Designing an antibody against holo-[acyl-carrier-protein] synthase

The target is holo-[acyl-carrier-protein] synthase from Mycoplasmatota.

Target sequence: MDSIGVDIVEFSRIKEMMNDKFIKRILSVKELELFNSFKSEKRKVEYLAGRFAAKEAYTKVYKKFNEKLNFTDVEVLKDEFGAPYIISKYHPEDEILVSISHSENYAVAMCIKK

Starting antibody Fv, numbered sequentially along each chain: VH: QVQLQESGPGLVKPSETLSVTCTVSGGSITSSRYSWGWIRQPPGKGLEWIGSILNSRILGYNPSLKSRVTISVDTSKNQFSLKLSSVTAADTAVYYCARYFVLYDDDNTEPIFLYGDHWGQGTLVTVSS VL: DIQMTQSPSTLSASVGDSVTITCRASQSIYDYLAWYQQKPGKAPKLLIYKASWLQSGVPSRFSGSGSGTEFTLTISSLQPDDFATYYCQQTDKAPLTFGQGTKLEIK

Predicted structure:
């Protein structure tokens, strides 16, 4: 049976939580480098919110994990056609479909385990 | 379930073109996230990455071989091929094909290769007169 | 090109030992590093990717660590099946260079 996870994240919430400790707890090494390369705060907030929403949605696909889940071990990249794709240390045999969208004030992400 | 199998000539004369073909079964060669690569290993030596291709687009060639190497895809046969021109004895090696998982970050057009998870058994190509 | 320096080139150990193999990159590759095992006459087998993520079906006595430029593969409680040659490969960007290999021999 397929499982689904959804998460919605307000940009204002991200702005409140956004400090070095929080960012490093969410972003992988590569994601952090990209985040730090952005010049505008708006883009930084959108990126972090999208990644946080995606990783939260990812965790909701599963009932439990066999070990403590670290968001730095869940990475969101893009495929050849620009579609978001999750790689994860956890459940390496699973394929997770992910979609991320945002408006002016929110990011939303959905994950489906096939 | 995906399986890769190399086929090649066994023996190639110096100055000629080395040609090896990889047949992919159990999955499509066309993909949004899997690239198809060539790696070689001279007898008793280490592994050397040659290049890779995704959906008929070259993702890169090893600079040491770039002037002599061509990788191509035949989607109708679910195959991809390596040609290496002007060979010498130094090109004697086991030639492996492999599938690499490939993704991109948000603003980067350069691929990030993650791992090579399926390899063919390899085919020895000897360059000798 | 990113140079990968692997050490030691040969390592002797006994069944039950723990061993560590290191791999150093000439520039940061973040955590985009893979480890492979290769036995004579066989293709390389993926063990670990993303520096520390264990490939499905690989025993947990294999572990990887590191980021940036320095990486280690640790094999705890060596089994007879573990005597092989090990390669690291940087997978951040082409050309996907390998370390020169570490041959793990039975003592």

All structures and binding changes here come from computation, not measurement.

What happens to the interaction with heavy L to R at position 103, heavy D to Q at 106, light Y to H at 30 and light S to K at 56?

Result: It is predicted to loosen. Heavy R103 gives up packing on target L77, K78 and D79, and neutral heavy Q106 loses a salt bridge to target R51. Light H30 gains a hydrogen bond to target E33, but the antibody shifts. The starting sequence remains the working design.

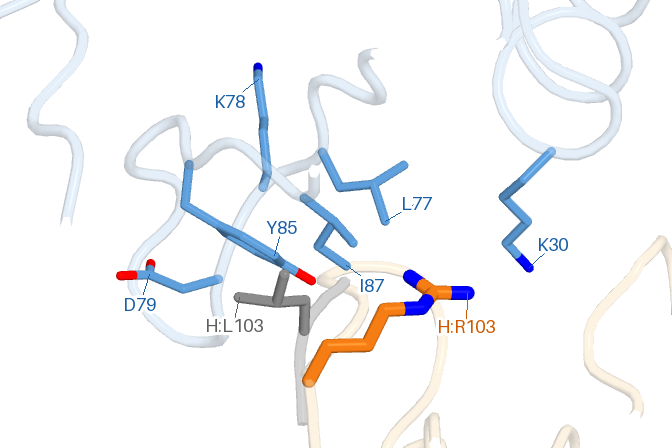
Heavy L to R at 103 near target L77, Y85 and I87, with the old side chain gray, the new orange and the target blue. Only one of the repeated predictions is pictured each time, with dashes for its possible hydrogen bonds; the description keeps to bonds found in a majority of the models.

Which way does binding move with heavy S to R at position 32 and heavy L to A at 54?

Result: Upward, by prediction. Heavy R32 forms a salt bridge with target E80, while heavy A54 lets go of that residue. A positive charge plausibly suits this acidic patch. Both substitutions enter the working design.

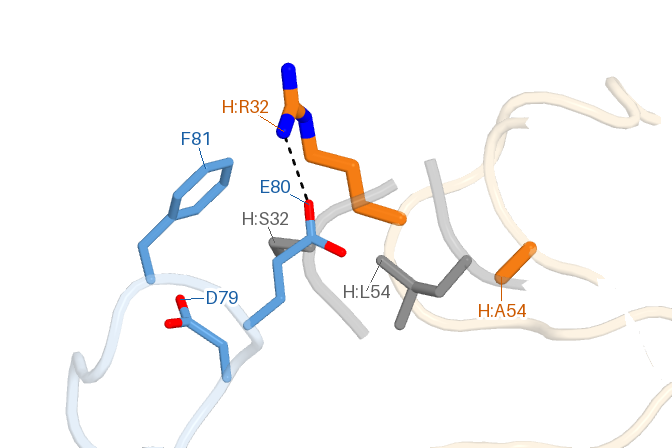
Heavy S to R at 32 and L to A at 54, with target D79, E80 and F81.

How does heavy R to H at position 33 with heavy D to W at 105 compare with the working design?

Result: Its predicted affinity falls far short. Heavy R33 lay against target Y85, and heavy D105 paired with target K30. The variant has no reliable placement, so the cause is unclear.

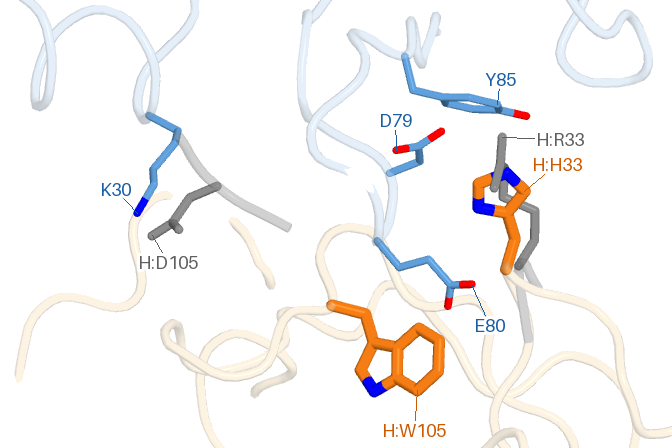
Heavy D to W at 105 and R to H at 33, overlaid near target K30 and Y85.

What follows from heavy F to Y at position 101, heavy D to Y at 105, light Y to L at 30 and light K to R at 50?

Result: The modelled interaction loosens sharply, again without a dependable pose. The original residues touched target Y85, K30, E33 and E75, among others. A second aromatic at heavy 105 hints at crowding but cannot be singled out.

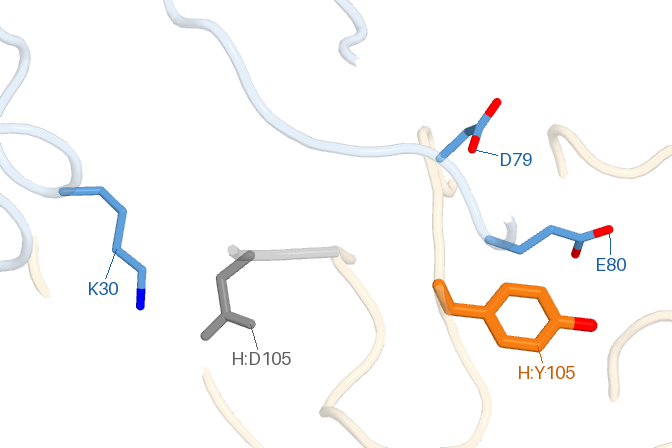
Heavy D to Y at 105, overlaid near target K30, D79 and E80.

Where does binding go with heavy D to V at position 106 and light D to A at 31?

Result: Steeply downward, in the prediction. Heavy V106 still rests on target L34 but cannot pair with R51. Light A31 removes a like charge near target E75 but loses contact with V29. The missing salt bridge may outweigh any relief.

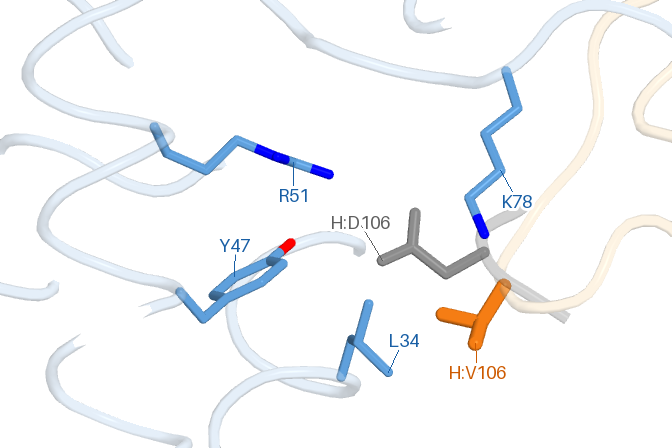
Heavy D to V at 106, with target L34, Y47, R51 and K78.

How does heavy D to A at position 105 with heavy Y to R at 115 measure up?

Result: It is expected to outperform the working design, and both substitutions stay. Heavy A105 surrenders the salt bridge to target K30, so that pairing appears dispensable. Neither residue at heavy 115 steadily touches the target. A new bridge between heavy R32 and target D79 may help.

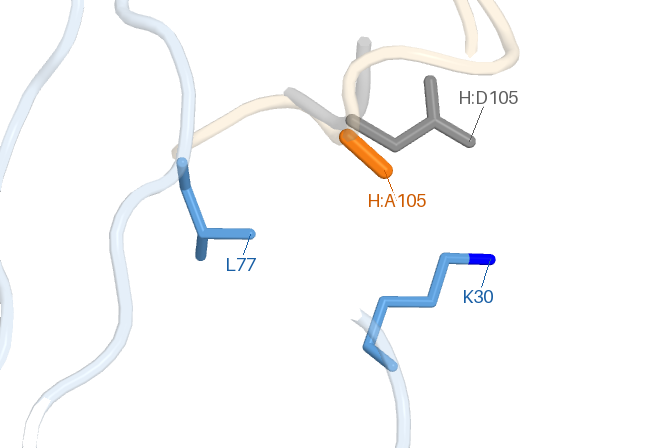
Heavy D to A at 105, with target K30 and L77.

What do heavy D to E at position 106 and light W to I at 53 do to the interaction?

Result: They are predicted to loosen it greatly. The pose shifts, and heavy E106 loses target R51 despite keeping its charge. Light W53 hydrogen-bonded to target D73 and covered I87, S88 and K89, whereas isoleucine, smaller and without a side-chain donor, holds none of them.

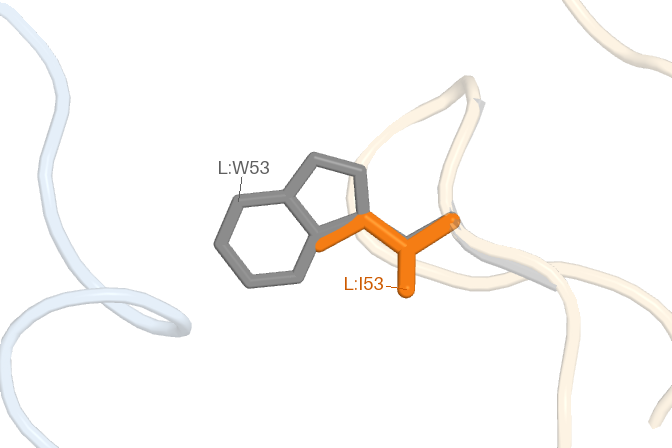
Light W to I at 53, with the earlier antibody overlaid.

Which direction does binding take with heavy Y to N at position 104 and light Y to R at 49?

Result: Downward, as modelled. Heavy Y104 lay on target D79 and E80, its backbone bonded to K78. The variant sits differently and loses these contacts, with framework residue light R49 pairing with target E16.

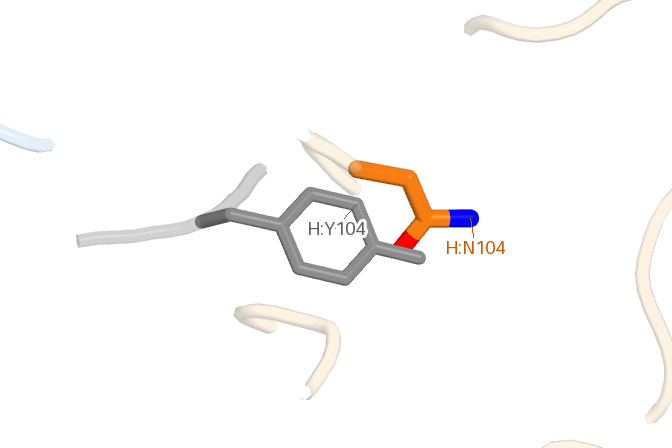
Heavy Y to N at 104, with the earlier antibody overlaid.

How does a variant fare with heavy R to H at position 32, heavy R to V at 33, heavy D to N at 107 and light K to N at 50?

Result: Its predicted affinity is far lower, and its placement uncertain. The three basic residues formed salt bridges with target D79, E80, E95 and E75, so lost charge pairing is a likely cause.

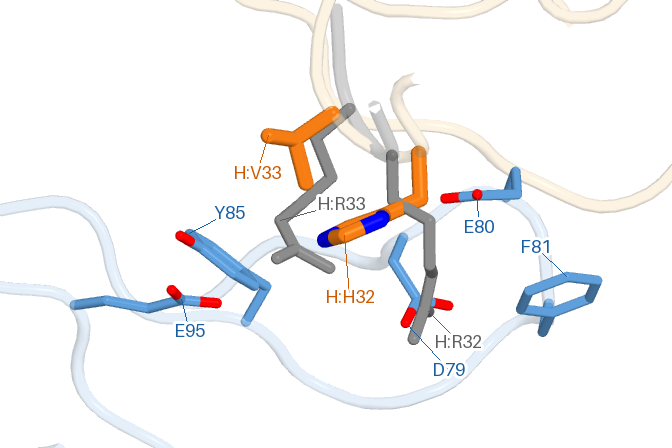
Heavy R to H at 32 and R to V at 33, overlaid near target D79, E80 and E95.

What becomes of the interaction with heavy R to F at position 33 and light Y to D at 30?

Result: It is computed to weaken greatly, with no trustworthy pose. Phenylalanine cannot replace the salt bridge to target E95. Aspartate would put a negative charge beside target E33, where the tyrosine ring packed.

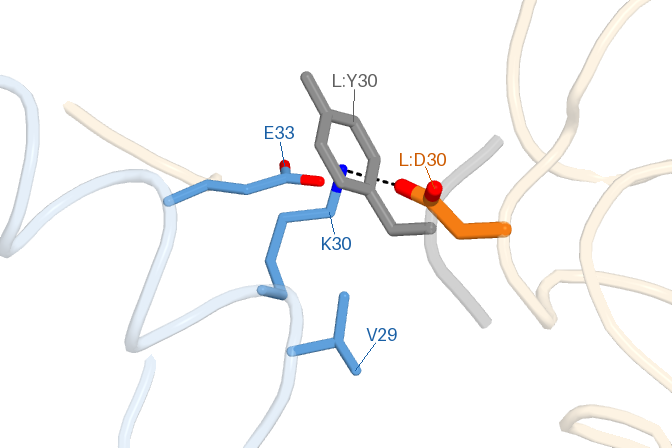
Light Y to D at 30, with target V29, K30 and E33.

Which way does binding move with heavy R to V at position 33 and heavy D to W at 107?

Result: Far downward, by prediction. Heavy 33 loses target D79, Y85 and E95. The antibody settles differently, with heavy 107, previously without a steady partner, against target K64 and F65.

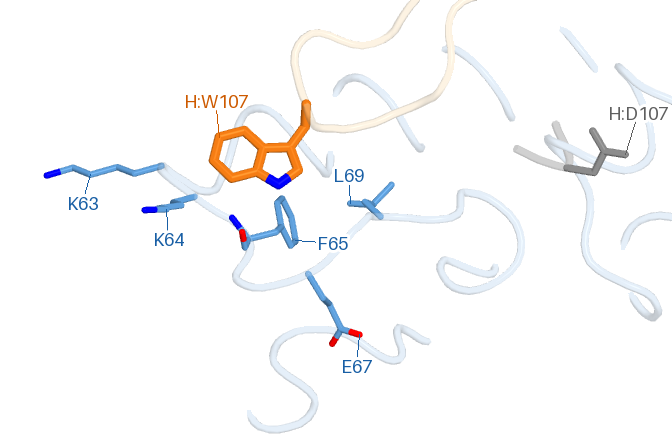
Heavy D to W at 107 near target K64 and F65, with the earlier antibody overlaid.

How does heavy R to K at position 33 with heavy D to S at 107 compare?

Result: It falls short in predicted affinity. Heavy K33 keeps the bridge to target E95 but loses packing on D79 and Y85, while heavy S107 only grazes the target. Arginine's flat guanidinium group may offer more than charge.

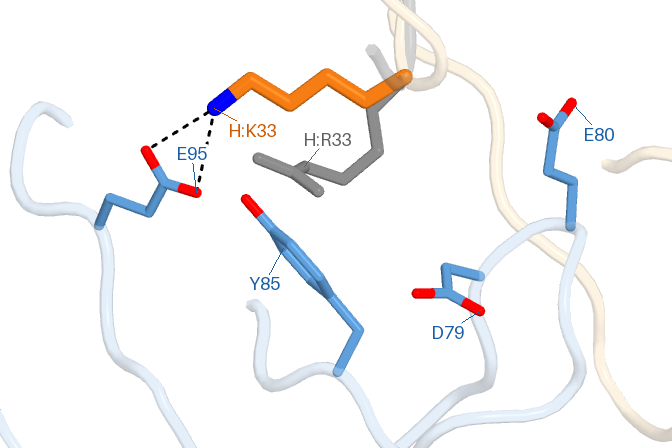
Heavy R to K at 33, with target D79, Y85 and E95.

What is the effect of four heavy substitutions, A to L at position 54, F to L at 101, L to G at 103 and L to I at 114?

Result: The modelled interaction tightens, and all four are kept. Heavy L54 regains target E80, and heavy L101 still packs on Y85. Heavy G103 largely vacates target L77, which heavy I114 now reaches alongside I87. This repacking may suit the hydrophobic patch, though no substitution is tested alone.

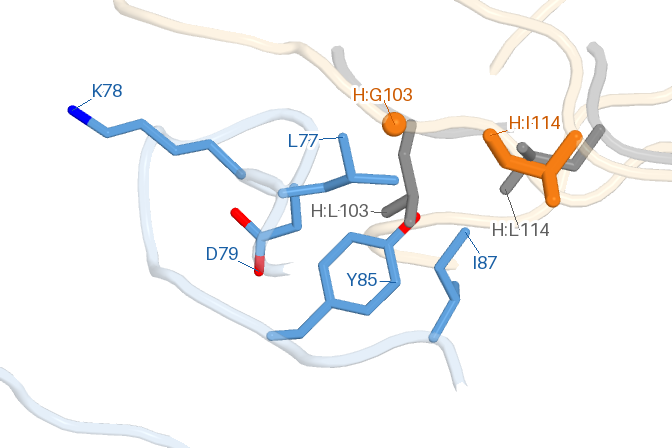
Heavy L to G at 103 and L to I at 114, with target L77, Y85 and I87.

Where does binding go when the heavy chain takes L to E at position 54, L to F at 101, V to N at 102 and Y to L at 104?

Result: Sharply downward, in the prediction. The pose changes, and the backbone hydrogen bonds from heavy 102 to target Y85 and heavy 104 to target K78 disappear. Heavy E54 may also be repelled by target E80.

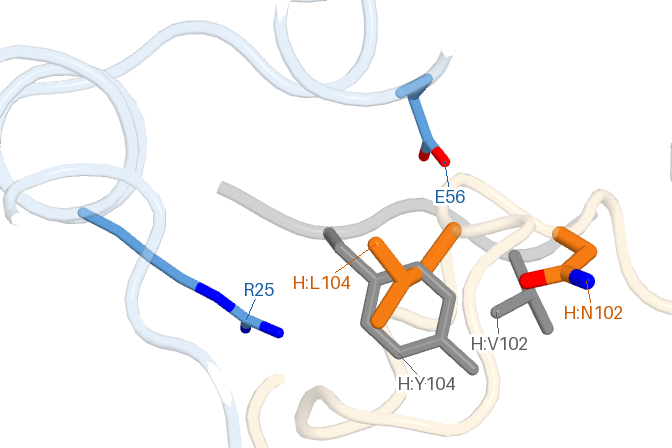
Heavy Y to L at 104 and V to N at 102 near target R25 and E56, with the earlier antibody overlaid.

How does heavy R to S at position 32 with heavy I to Q at 114 measure up?

Result: It is expected to trail the working design. Heavy S32 keeps its packing but trades the salt bridge to target D79 for a hydrogen bond. Polar heavy Q114 loses target L77. Either change could contribute.

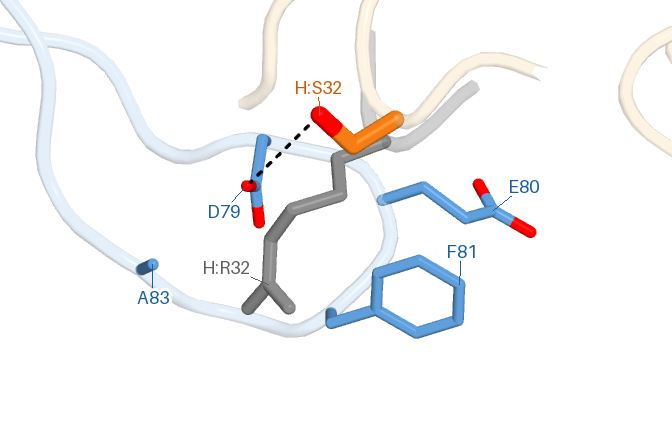
Heavy R to S at 32, with target D79, E80 and F81.

The best design comes from the thirteenth round and is predicted to bind far better than the start. It carries heavy R32, L101, G103, A105, I114 and R115, with the light chain unchanged.

Final sequence: VH: QVQLQESGPGLVKPSETLSVTCTVSGGSITSRRYSWGWIRQPPGKGLEWIGSILNSRILGYNPSLKSRVTISVDTSKNQFSLKLSSVTAADTAVYYCARYLVGYADDNTEPIFIRGDHWGQGTLVTVSS VL: DIQMTQSPSTLSASVGDSVTITCRASQSIYDYLAWYQQKPGKAPKLLIYKASWLQSGVPSRFSGSGSGTEFTLTISSLQPDDFATYYCQQTDKAPLTFGQGTKLEIK

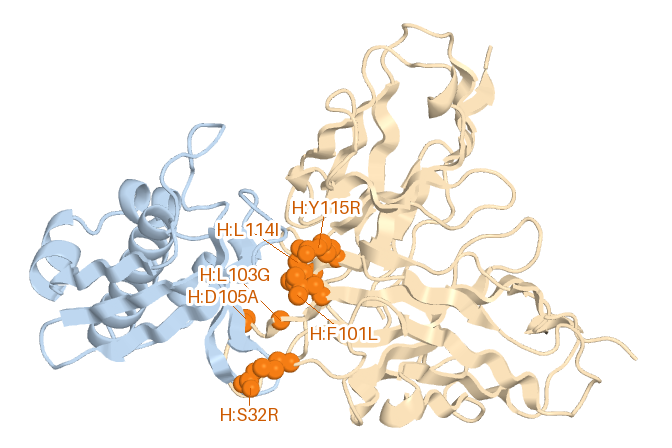
The final complex, with the target pale blue, the antibody pale orange and changed side chains as orange spheres.

For this target, the predictions favor arginines at heavy 32 and 33, facing acidic target D79 and E95. They favor aliphatic side chains at heavy 101 and 114 against target Y85, L77 and I87, and small residues at heavy 103 and 105. Heavy V102 and Y104 supply backbone hydrogen bonds, and heavy D106 pairs with target R51 or, in the final model, K78. Light Y30 and W53 provide aromatic packing, while light K50 meets target E75.

The predictions disfavor replacing heavy R33, Y104 or D106, even conservatively where that is tried, and placing an aromatic at heavy 105. Every round changes several residues, so each preference remains an inference.